# Shaping a minibinder against the terminase small subunit

A tyrosine sits on a helix of our target, the terminase small subunit, with acidic residues beside it and a pair of isoleucines on a nearby helix. Its ring offers a binder a nonpolar surface, and its hydroxyl offers a hydrogen bond.

Here is the target: MASKQTKAIILMVTTEKSQKEIAKEIGIDETTISRWKKQEDFNKAKKDYEREYLSSLSAKALRTLAELLDSNTDYVRLAAAKDILDRTGYKPTESIEMIRPVEETAESLAQLIEKQKAVQYAGQDG

And here is our starting minibinder: PTAYQMFMRIGFAVEEGKYQRVVDLLPPEAADVLKEMLAIMDKYDDDEDDKVPAEFDEIQKKYPEKAEQIFAQLNAV

Co-folded model of the target and the binder:
Amino acid sequence: MASKQTKAIILMVTTEKSQKEIAKEIGIDETTISRWKKQEDFNKAKKDYEREYLSSLSAKALRTLAELLDSNTDYVRLAAAKDILDRTGYKPTESIEMIRPVEETAESLAQLIEKQKAVQYAGQDG
Amino acid sequence: PTAYQMFMRIGFAVEEGKYQRVVDLLPPEAADVLKEMLAIMDKYDDDEDDKVPAEFDEIQKKYPEKAEQIFAQLNAV
Repeated sequence: MASKQTKAIILMVTTEKSQKEIAKEIGIDETTISRWKKQEDFNKAKKDYEREYLSSLSAKALRTLAELLDSNTDYVRLAAAKDILDRTGYKPTESIEMIRPVEETAESLAQLIEKQKAVQYAGQDG
Repeated sequence: PTAYQMFMRIGFAVEEGKYQRVVDLLPPEAADVLKEMLAIMDKYDDDEDDKVPAEFDEIQKKYPEKAEQIFAQLNAV
């Protein structure tokens, strides 16, 4: 039998239920949840579960990215290719090891389009 | 791993239906320790939730290598 703390964390992370609704569903007093939320260990367990929950969706997310590589829309195809290359650690030797996250949208898109042309050309040489 | 983290990891494995898979993948001696830990979780009421980590701490000090094996397997599933 799992602890009611783990039930509370699962409901907090995977649903939009309020603390009151969670307490009622688990069969505990709302003040018990308030006590747990003041504990550093509880908050760390919740954050760890959030990370794992999001990670558990990764296979579905990767399949979505792979499907987007076949998109009829050039921008979508470019964005998917860029994301996949970033995650696999593929970096041309000239990159100077700089990490360039896409933090500025409009200008970053133009740069990604130019990088995609360069990568596509280099792949044909290989 | 802390005793509280172990307590949570076992709870998550149970809630997600993965507990028996963890038991099956562990060496028998580590699986027996995990079963003892689950029995401790069933022993206490919700308002006694600090007693489970206290008992887990004693078990984890007694069997540190098995505790590491258990925690690693819980995280792998």

Every structure and outcome we discuss comes from computational prediction, and none has been measured.

That tyrosine is Tyr49. The binder's first helix lies across it and the target's N-terminal helix, while binder aspartates farther along the chain meet the target's Lys4 and Arg35. Each mutant is built on the best design so far, the current lead, and compared with it.

## p.Arg9Lys

We begin in the binder's first helix with p.Arg9Lys, which ranks far better. Arginine forms a salt bridge with the target's Glu52, and lysine does the same. The new contacts appear in a binder loop, where Asp45 pairs with target Lys4, and Asp46 meets target Ser3 and the Lys4 backbone. Perhaps lysine lets the binder settle differently, though the local contact doesn't explain so large a gain. We carry this change forward.

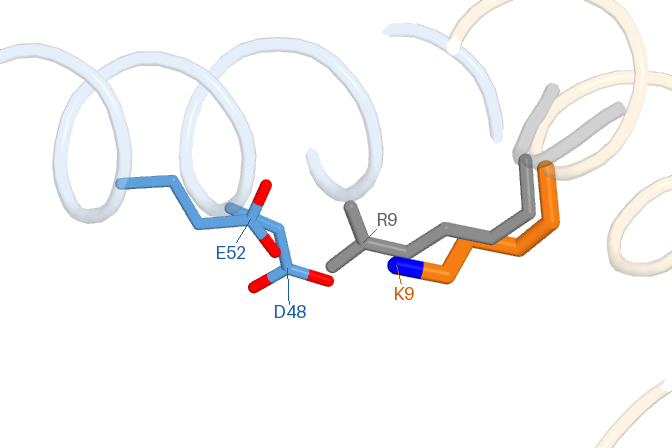
The p.Arg9Lys change, with the old side chain in gray, the new one in orange, and target Asp48 and Glu52 in blue. Dashes in these pictures mark polar contacts in a single prediction; only those that persist from model to model count as bonds in the text.

## p.Ile70Val

In the binder's fifth helix, p.Ile70Val is expected to hurt. Neither side chain makes lasting contact with the target, yet the loop contacts we just gained disappear, and a hydrogen bond from binder Asp49 to target Trp36 appears. The smaller valine may loosen the binder's own packing. We keep isoleucine.

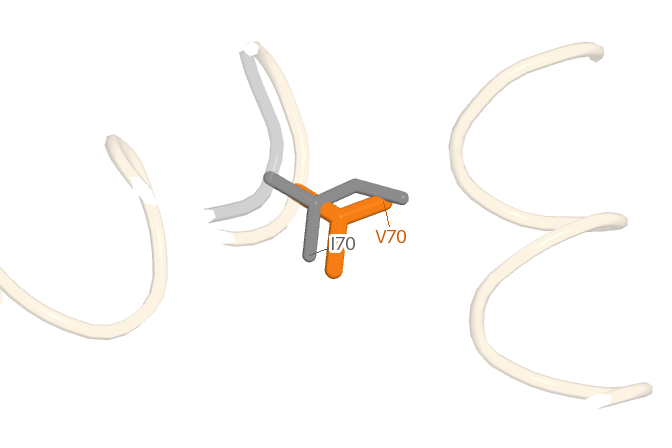
The p.Ile70Val change, with no target residue near enough to draw.

## p.Glu16Asp

Back in the first helix, p.Glu16Asp increases predicted affinity. In the current lead, glutamate simply rests against target Tyr49. Aspartate, with the same charge on a shorter stalk, both rests there and makes a hydrogen bond, so its reach may suit this tyrosine better.

Elsewhere, binder Met41 gains a backbone hydrogen bond with target Met1, and binder Asp46 pairs with target Lys7, while some earlier contacts to the target's Lys4 and Lys7 are lost. This mutant becomes the current lead.

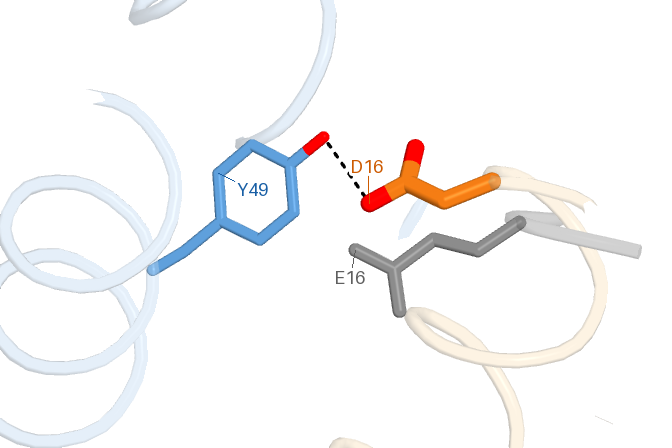
The p.Glu16Asp change beside target Tyr49.

## p.Phe7Tyr

Adding a hydroxyl to a first-helix ring, p.Phe7Tyr is disfavored by the calculation. Either ring lies against target Ser3, but the hydroxyl finds no steady hydrogen bond with the target. The binder also loses its new links to target Met1 and Lys7. A polar group may be giving up water here for little return, and phenylalanine stays.

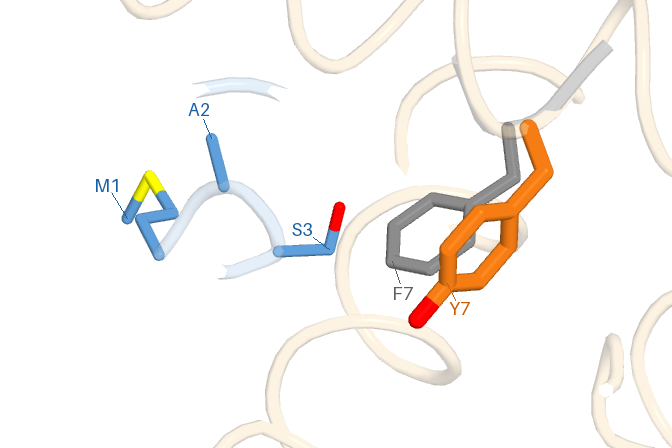
The p.Phe7Tyr change with target Met1, Ala2 and Ser3.

## p.Gln5Tyr

With p.Gln5Tyr, also in the binder's first helix, predicted affinity decreases sharply. Glutamine only grazes the target's Asp41, Lys44, Ala45 and Asp48. Tyrosine presses against Ala45 and Asp48 and hydrogen-bonds to the latter. But notice that binder Met8 loses its own contact with Ala45, and the salt bridge to target Lys7 goes too. The ring may be crowding a more useful neighbor, and we leave it behind.

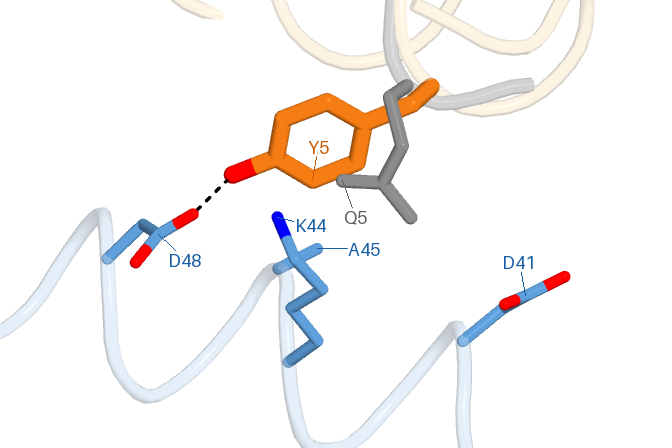
The p.Gln5Tyr change with target Asp41, Lys44, Ala45 and Asp48.

## p.Gln5Glu

At the same binder position, p.Gln5Glu ranks worse. Glutamate turns a fleeting contact with target Lys44 into a salt bridge, and binder Asp50 engages target Arg35 and Trp36. Meanwhile, the backbone bond to target Met1 and the bridge to target Lys7 are lost. Both replacements thus seem to buy local contacts at the expense of others, so glutamine remains.

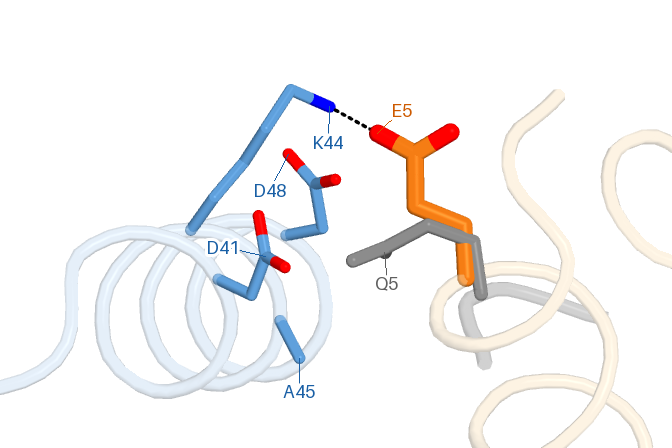
The p.Gln5Glu change with target Asp41, Lys44, Ala45 and Asp48.

## p.Leu74Val

Returning to the fifth helix, we find p.Leu74Val strongly disfavored. Neither residue holds on to the target. Binder Asp49 gains a salt bridge with target Arg35, but those same links to target Met1 and Lys7 vanish. Valine is shorter and less comfortable in a helix, so weaker support within the binder is a plausible cause. The current lead stands.

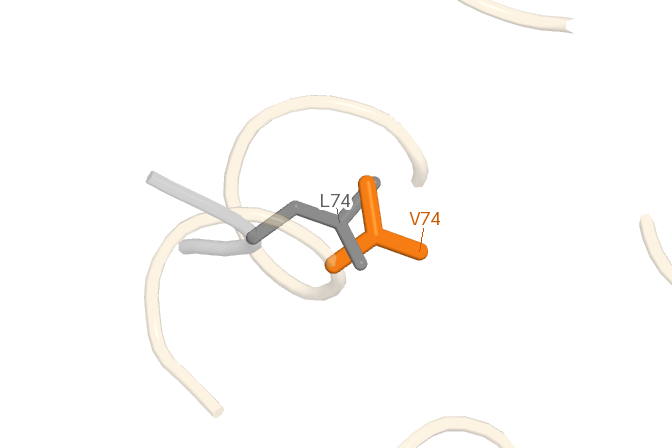
The p.Leu74Val change, with no target residue close enough to show.

## p.Glu15Asn + p.Pro53Leu

The double mutant p.Glu15Asn + p.Pro53Leu is favored by the calculation. In the first helix, Glu15 touches target Ala2 and Ile10, whereas asparagine keeps only Ile10. Position 53, in the fourth helix, has no stable target contact before or after. Binder Asp49 gains a hydrogen bond to target Ser3, although binder Asp16 now sits near the like charge of target Glu52.

A neutral amide may suit the isoleucine's surroundings, or replacing proline may steady the helix. We can't separate those effects, and both changes enter the current lead.

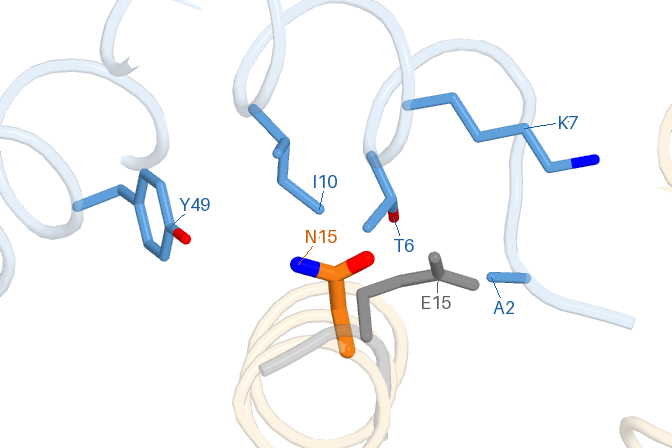
The p.Glu15Asn change with target Ala2, Thr6, Lys7, Ile10 and Tyr49.

## p.Phe7Trp

A larger ring in the first helix, p.Phe7Trp, ranks far worse. Phenylalanine now lies against target Ala2 and Ser3, while tryptophan meets target Ser3 and Gln5. A salt bridge to target Lys4 appears, but the binder's Met41, Tyr44 and Asp46 all lose contacts with target Met1. Taken with the tyrosine mutant, this suggests that extra bulk unsettles the target's N-terminus. We retain phenylalanine.

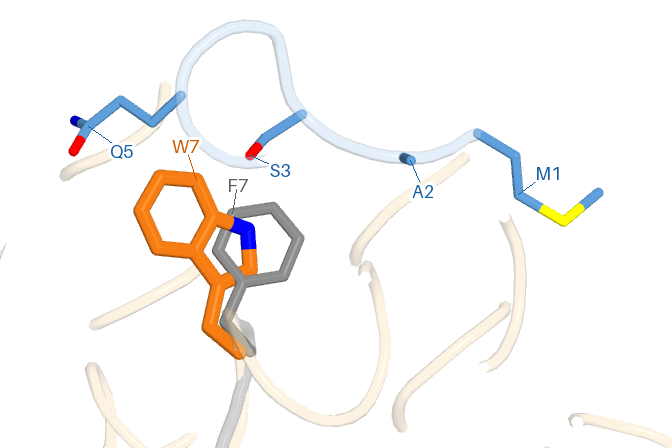
The p.Phe7Trp change with target Met1, Ala2, Ser3 and Gln5.

## p.Phe12Leu

Farther along that helix, p.Phe12Leu is expected to hurt badly. Phenylalanine spans the target's Thr6, Ile9, Ile10 and Tyr49, a largely nonpolar patch shared between two helices. With leucine, the calculation cannot place the binder reliably, so we have no new contacts to read. Leucine is hydrophobic too, which suggests that the ring's breadth and shape matter. The change is dropped.

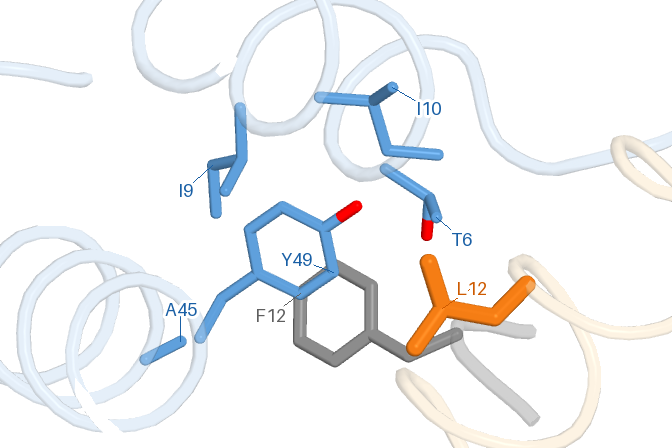
The p.Phe12Leu change with target Thr6, Ile9, Ile10, Ala45 and Tyr49.

## p.Asp16Trp

One turn along, predicted affinity decreases steeply with p.Asp16Trp. Tryptophan removes the charge near target Glu52 and leans on target Ile10 and Tyr49, but it gives up aspartate's hydrogen bond to that tyrosine. The binder shifts, and its Phe7 leaves target Ala2 and Ser3 for target Gln5. As with glutamate, a longer side chain seems to fit less well here. Aspartate stays.

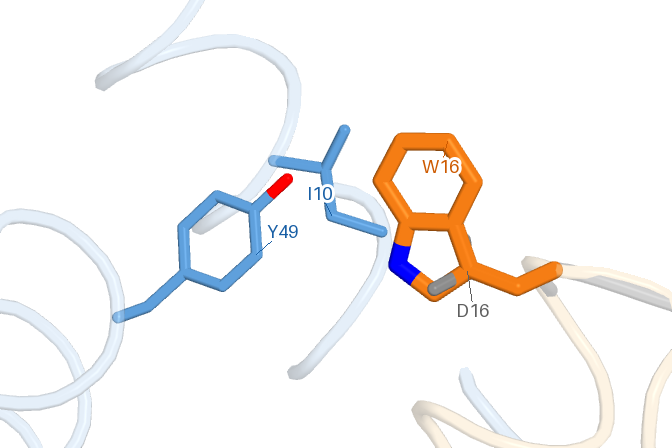
The p.Asp16Trp change near target Ile10 and Tyr49, with the old binder laid onto the new pose.

## p.Phe12Tyr + p.Asp45Val

Pairing a first-helix change with a loop change, p.Phe12Tyr + p.Asp45Val ranks far worse. Beforehand, binder Phe12 fills its nonpolar patch and Asp45 only brushes target Met1. Afterward, no trustworthy arrangement of the complex emerges. Burying a hydroxyl beside the isoleucines could be costly, but the loop change may also contribute. Neither is kept.

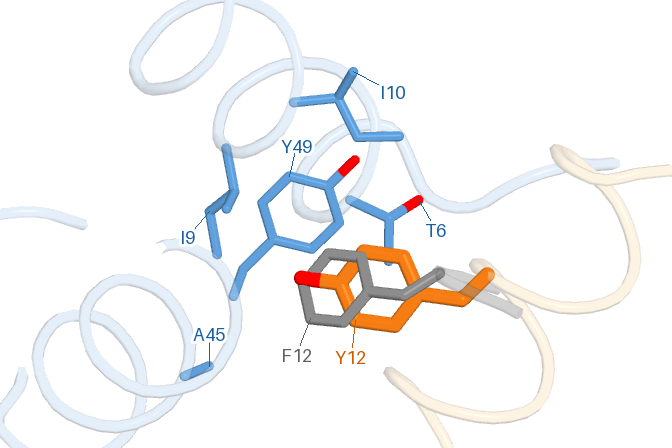
The p.Phe12Tyr change with target Thr6, Ile9, Ile10, Ala45 and Tyr49.

## p.Asn75Tyr

The calculation strongly disfavors p.Asn75Tyr, in the fifth helix. Asparagine skims target Asp48, and tyrosine finds no lasting partner on the target. Polar contacts form elsewhere, while binder Phe7 loses target Ala2 and binder Met41 loses its bond to target Met1. The local contacts don't explain a penalty this large. We stay with asparagine.

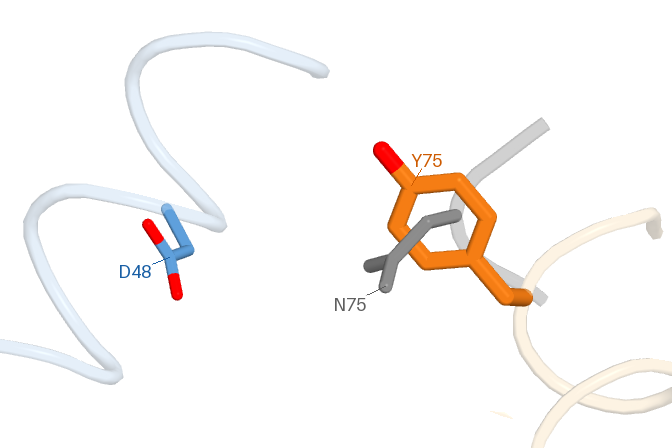
The p.Asn75Tyr change beside target Asp48.

## p.Asp42Gln

In the binder's third helix, p.Asp42Gln ranks far worse. The side chain grows longer and loses its charge, but both versions make only glancing contact with target Met1. Binder Phe7 slips off target Ala2, which hardly accounts for the size of the effect. The current lead is unchanged.

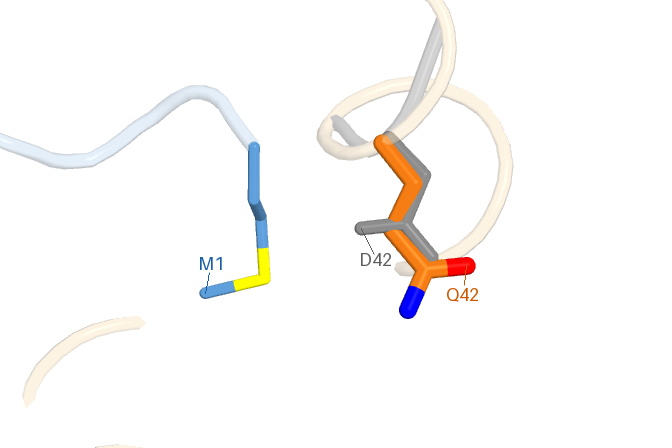
The p.Asp42Gln change near target Met1, with the old binder laid onto the new pose.

## p.Met8Phe

In the middle of the first helix, p.Met8Phe is expected to hurt considerably. Methionine nestles among target Gln5, Thr6 and Ala45. Phenylalanine keeps those partners and adds target Ile9, yet binder Tyr4 loses its packing against target Gln5 and Phe42, and binder Phe7 loses target Ala2. A rigid ring may push neighbors aside where flexible methionine adapts. We keep methionine.

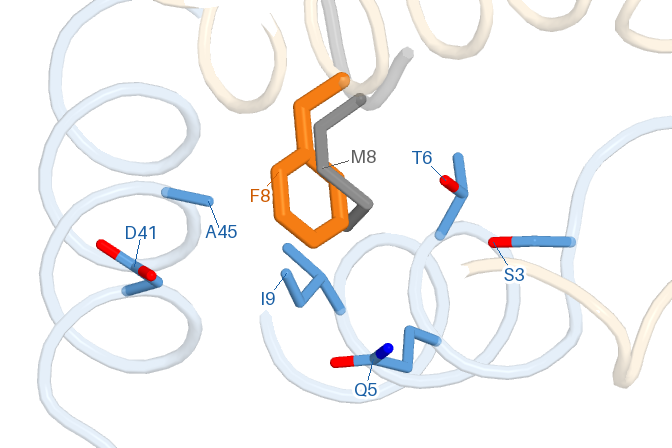
The p.Met8Phe change with target Ser3, Gln5, Thr6, Ile9, Asp41 and Ala45.

## p.Met8Glu + p.Val77Asn

With p.Met8Glu + p.Val77Asn, predicted affinity decreases greatly. Of methionine's partners, glutamate retains only target Ala45, and it brings a negative charge close to target Asp48. At the binder's C-terminus, valine's faint contact with target Glu52 gives way to nothing steady. The binder shifts, losing Lys9's bridge to target Glu52 and Asp16's hydrogen bond to target Tyr49. Repulsion and lost packing at position 8 are plausible causes, but neither change is tested alone, and both are discarded.

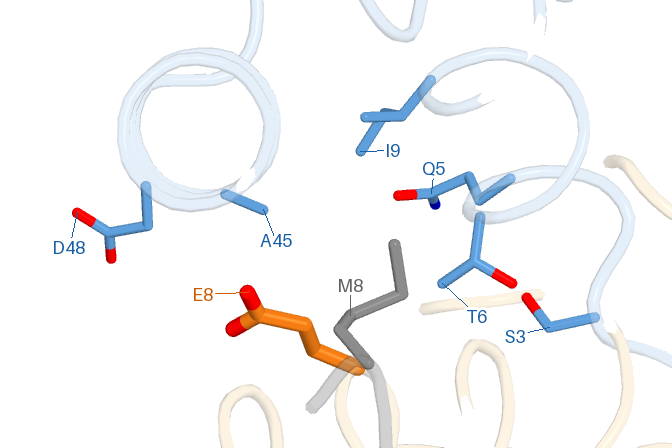
The p.Met8Glu change with target Ser3, Gln5, Thr6, Ile9, Ala45 and Asp48.

## What this target wants from a binder

The best design is p.Arg9Lys + p.Glu15Asn + p.Glu16Asp + p.Pro53Leu. It ranks far better than the start, and its interface is predicted with confidence.

Here is its sequence: PTAYQMFMKIGFAVNDGKYQRVVDLLPPEAADVLKEMLAIMDKYDDDEDDKVLAEFDEIQKKYPEKAEQIFAQLNAV

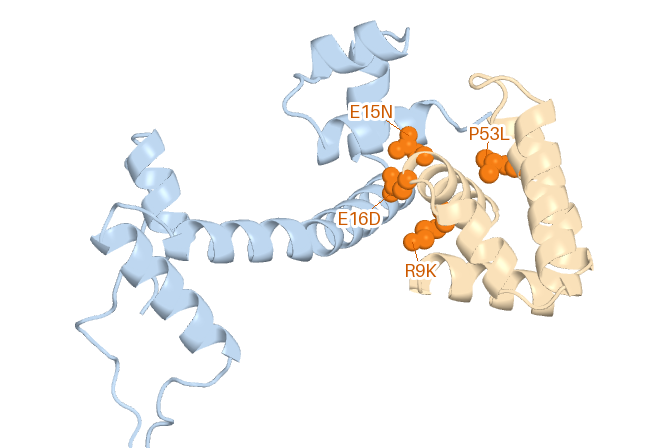
The whole final complex, with the target in pale blue, the binder in pale orange, and side chains that differ from the start as orange spheres.

The predictions favor a binder helix with a closely fitted nonpolar face. Its Phe12 covers target Thr6, Ile9, Ile10 and Tyr49, and its flexible Met8 fits among target Gln5, Thr6 and Ala45. Binder Phe7 offers a plain ring to target Ala2 and Ser3. Binder Tyr4, never varied, meets target Gln5, Asp41 and Phe42.

Around that face, they favor lysine at binder position 9, which ends up paired with target Asp48 and Glu52, and a short hydrogen-bonding aspartate at 16 for target Tyr49. Binder Asn15 and Leu53 are supported only as a pair. The backbones of binder Met41 and Tyr44 hold target Met1, while binder Asp46 and Asp49 engage target Lys7 and Ser3, respectively.

The predictions advise against larger rings at binder position 7, aromatics at 5, 8, 16 or 75, leucine at 12, glutamine at 42, and valine at 70 or 74, even though those last positions lie away from the target. A new local contact often comes with losses elsewhere, and the favored design holds the nonpolar patch and the target's N-terminus together.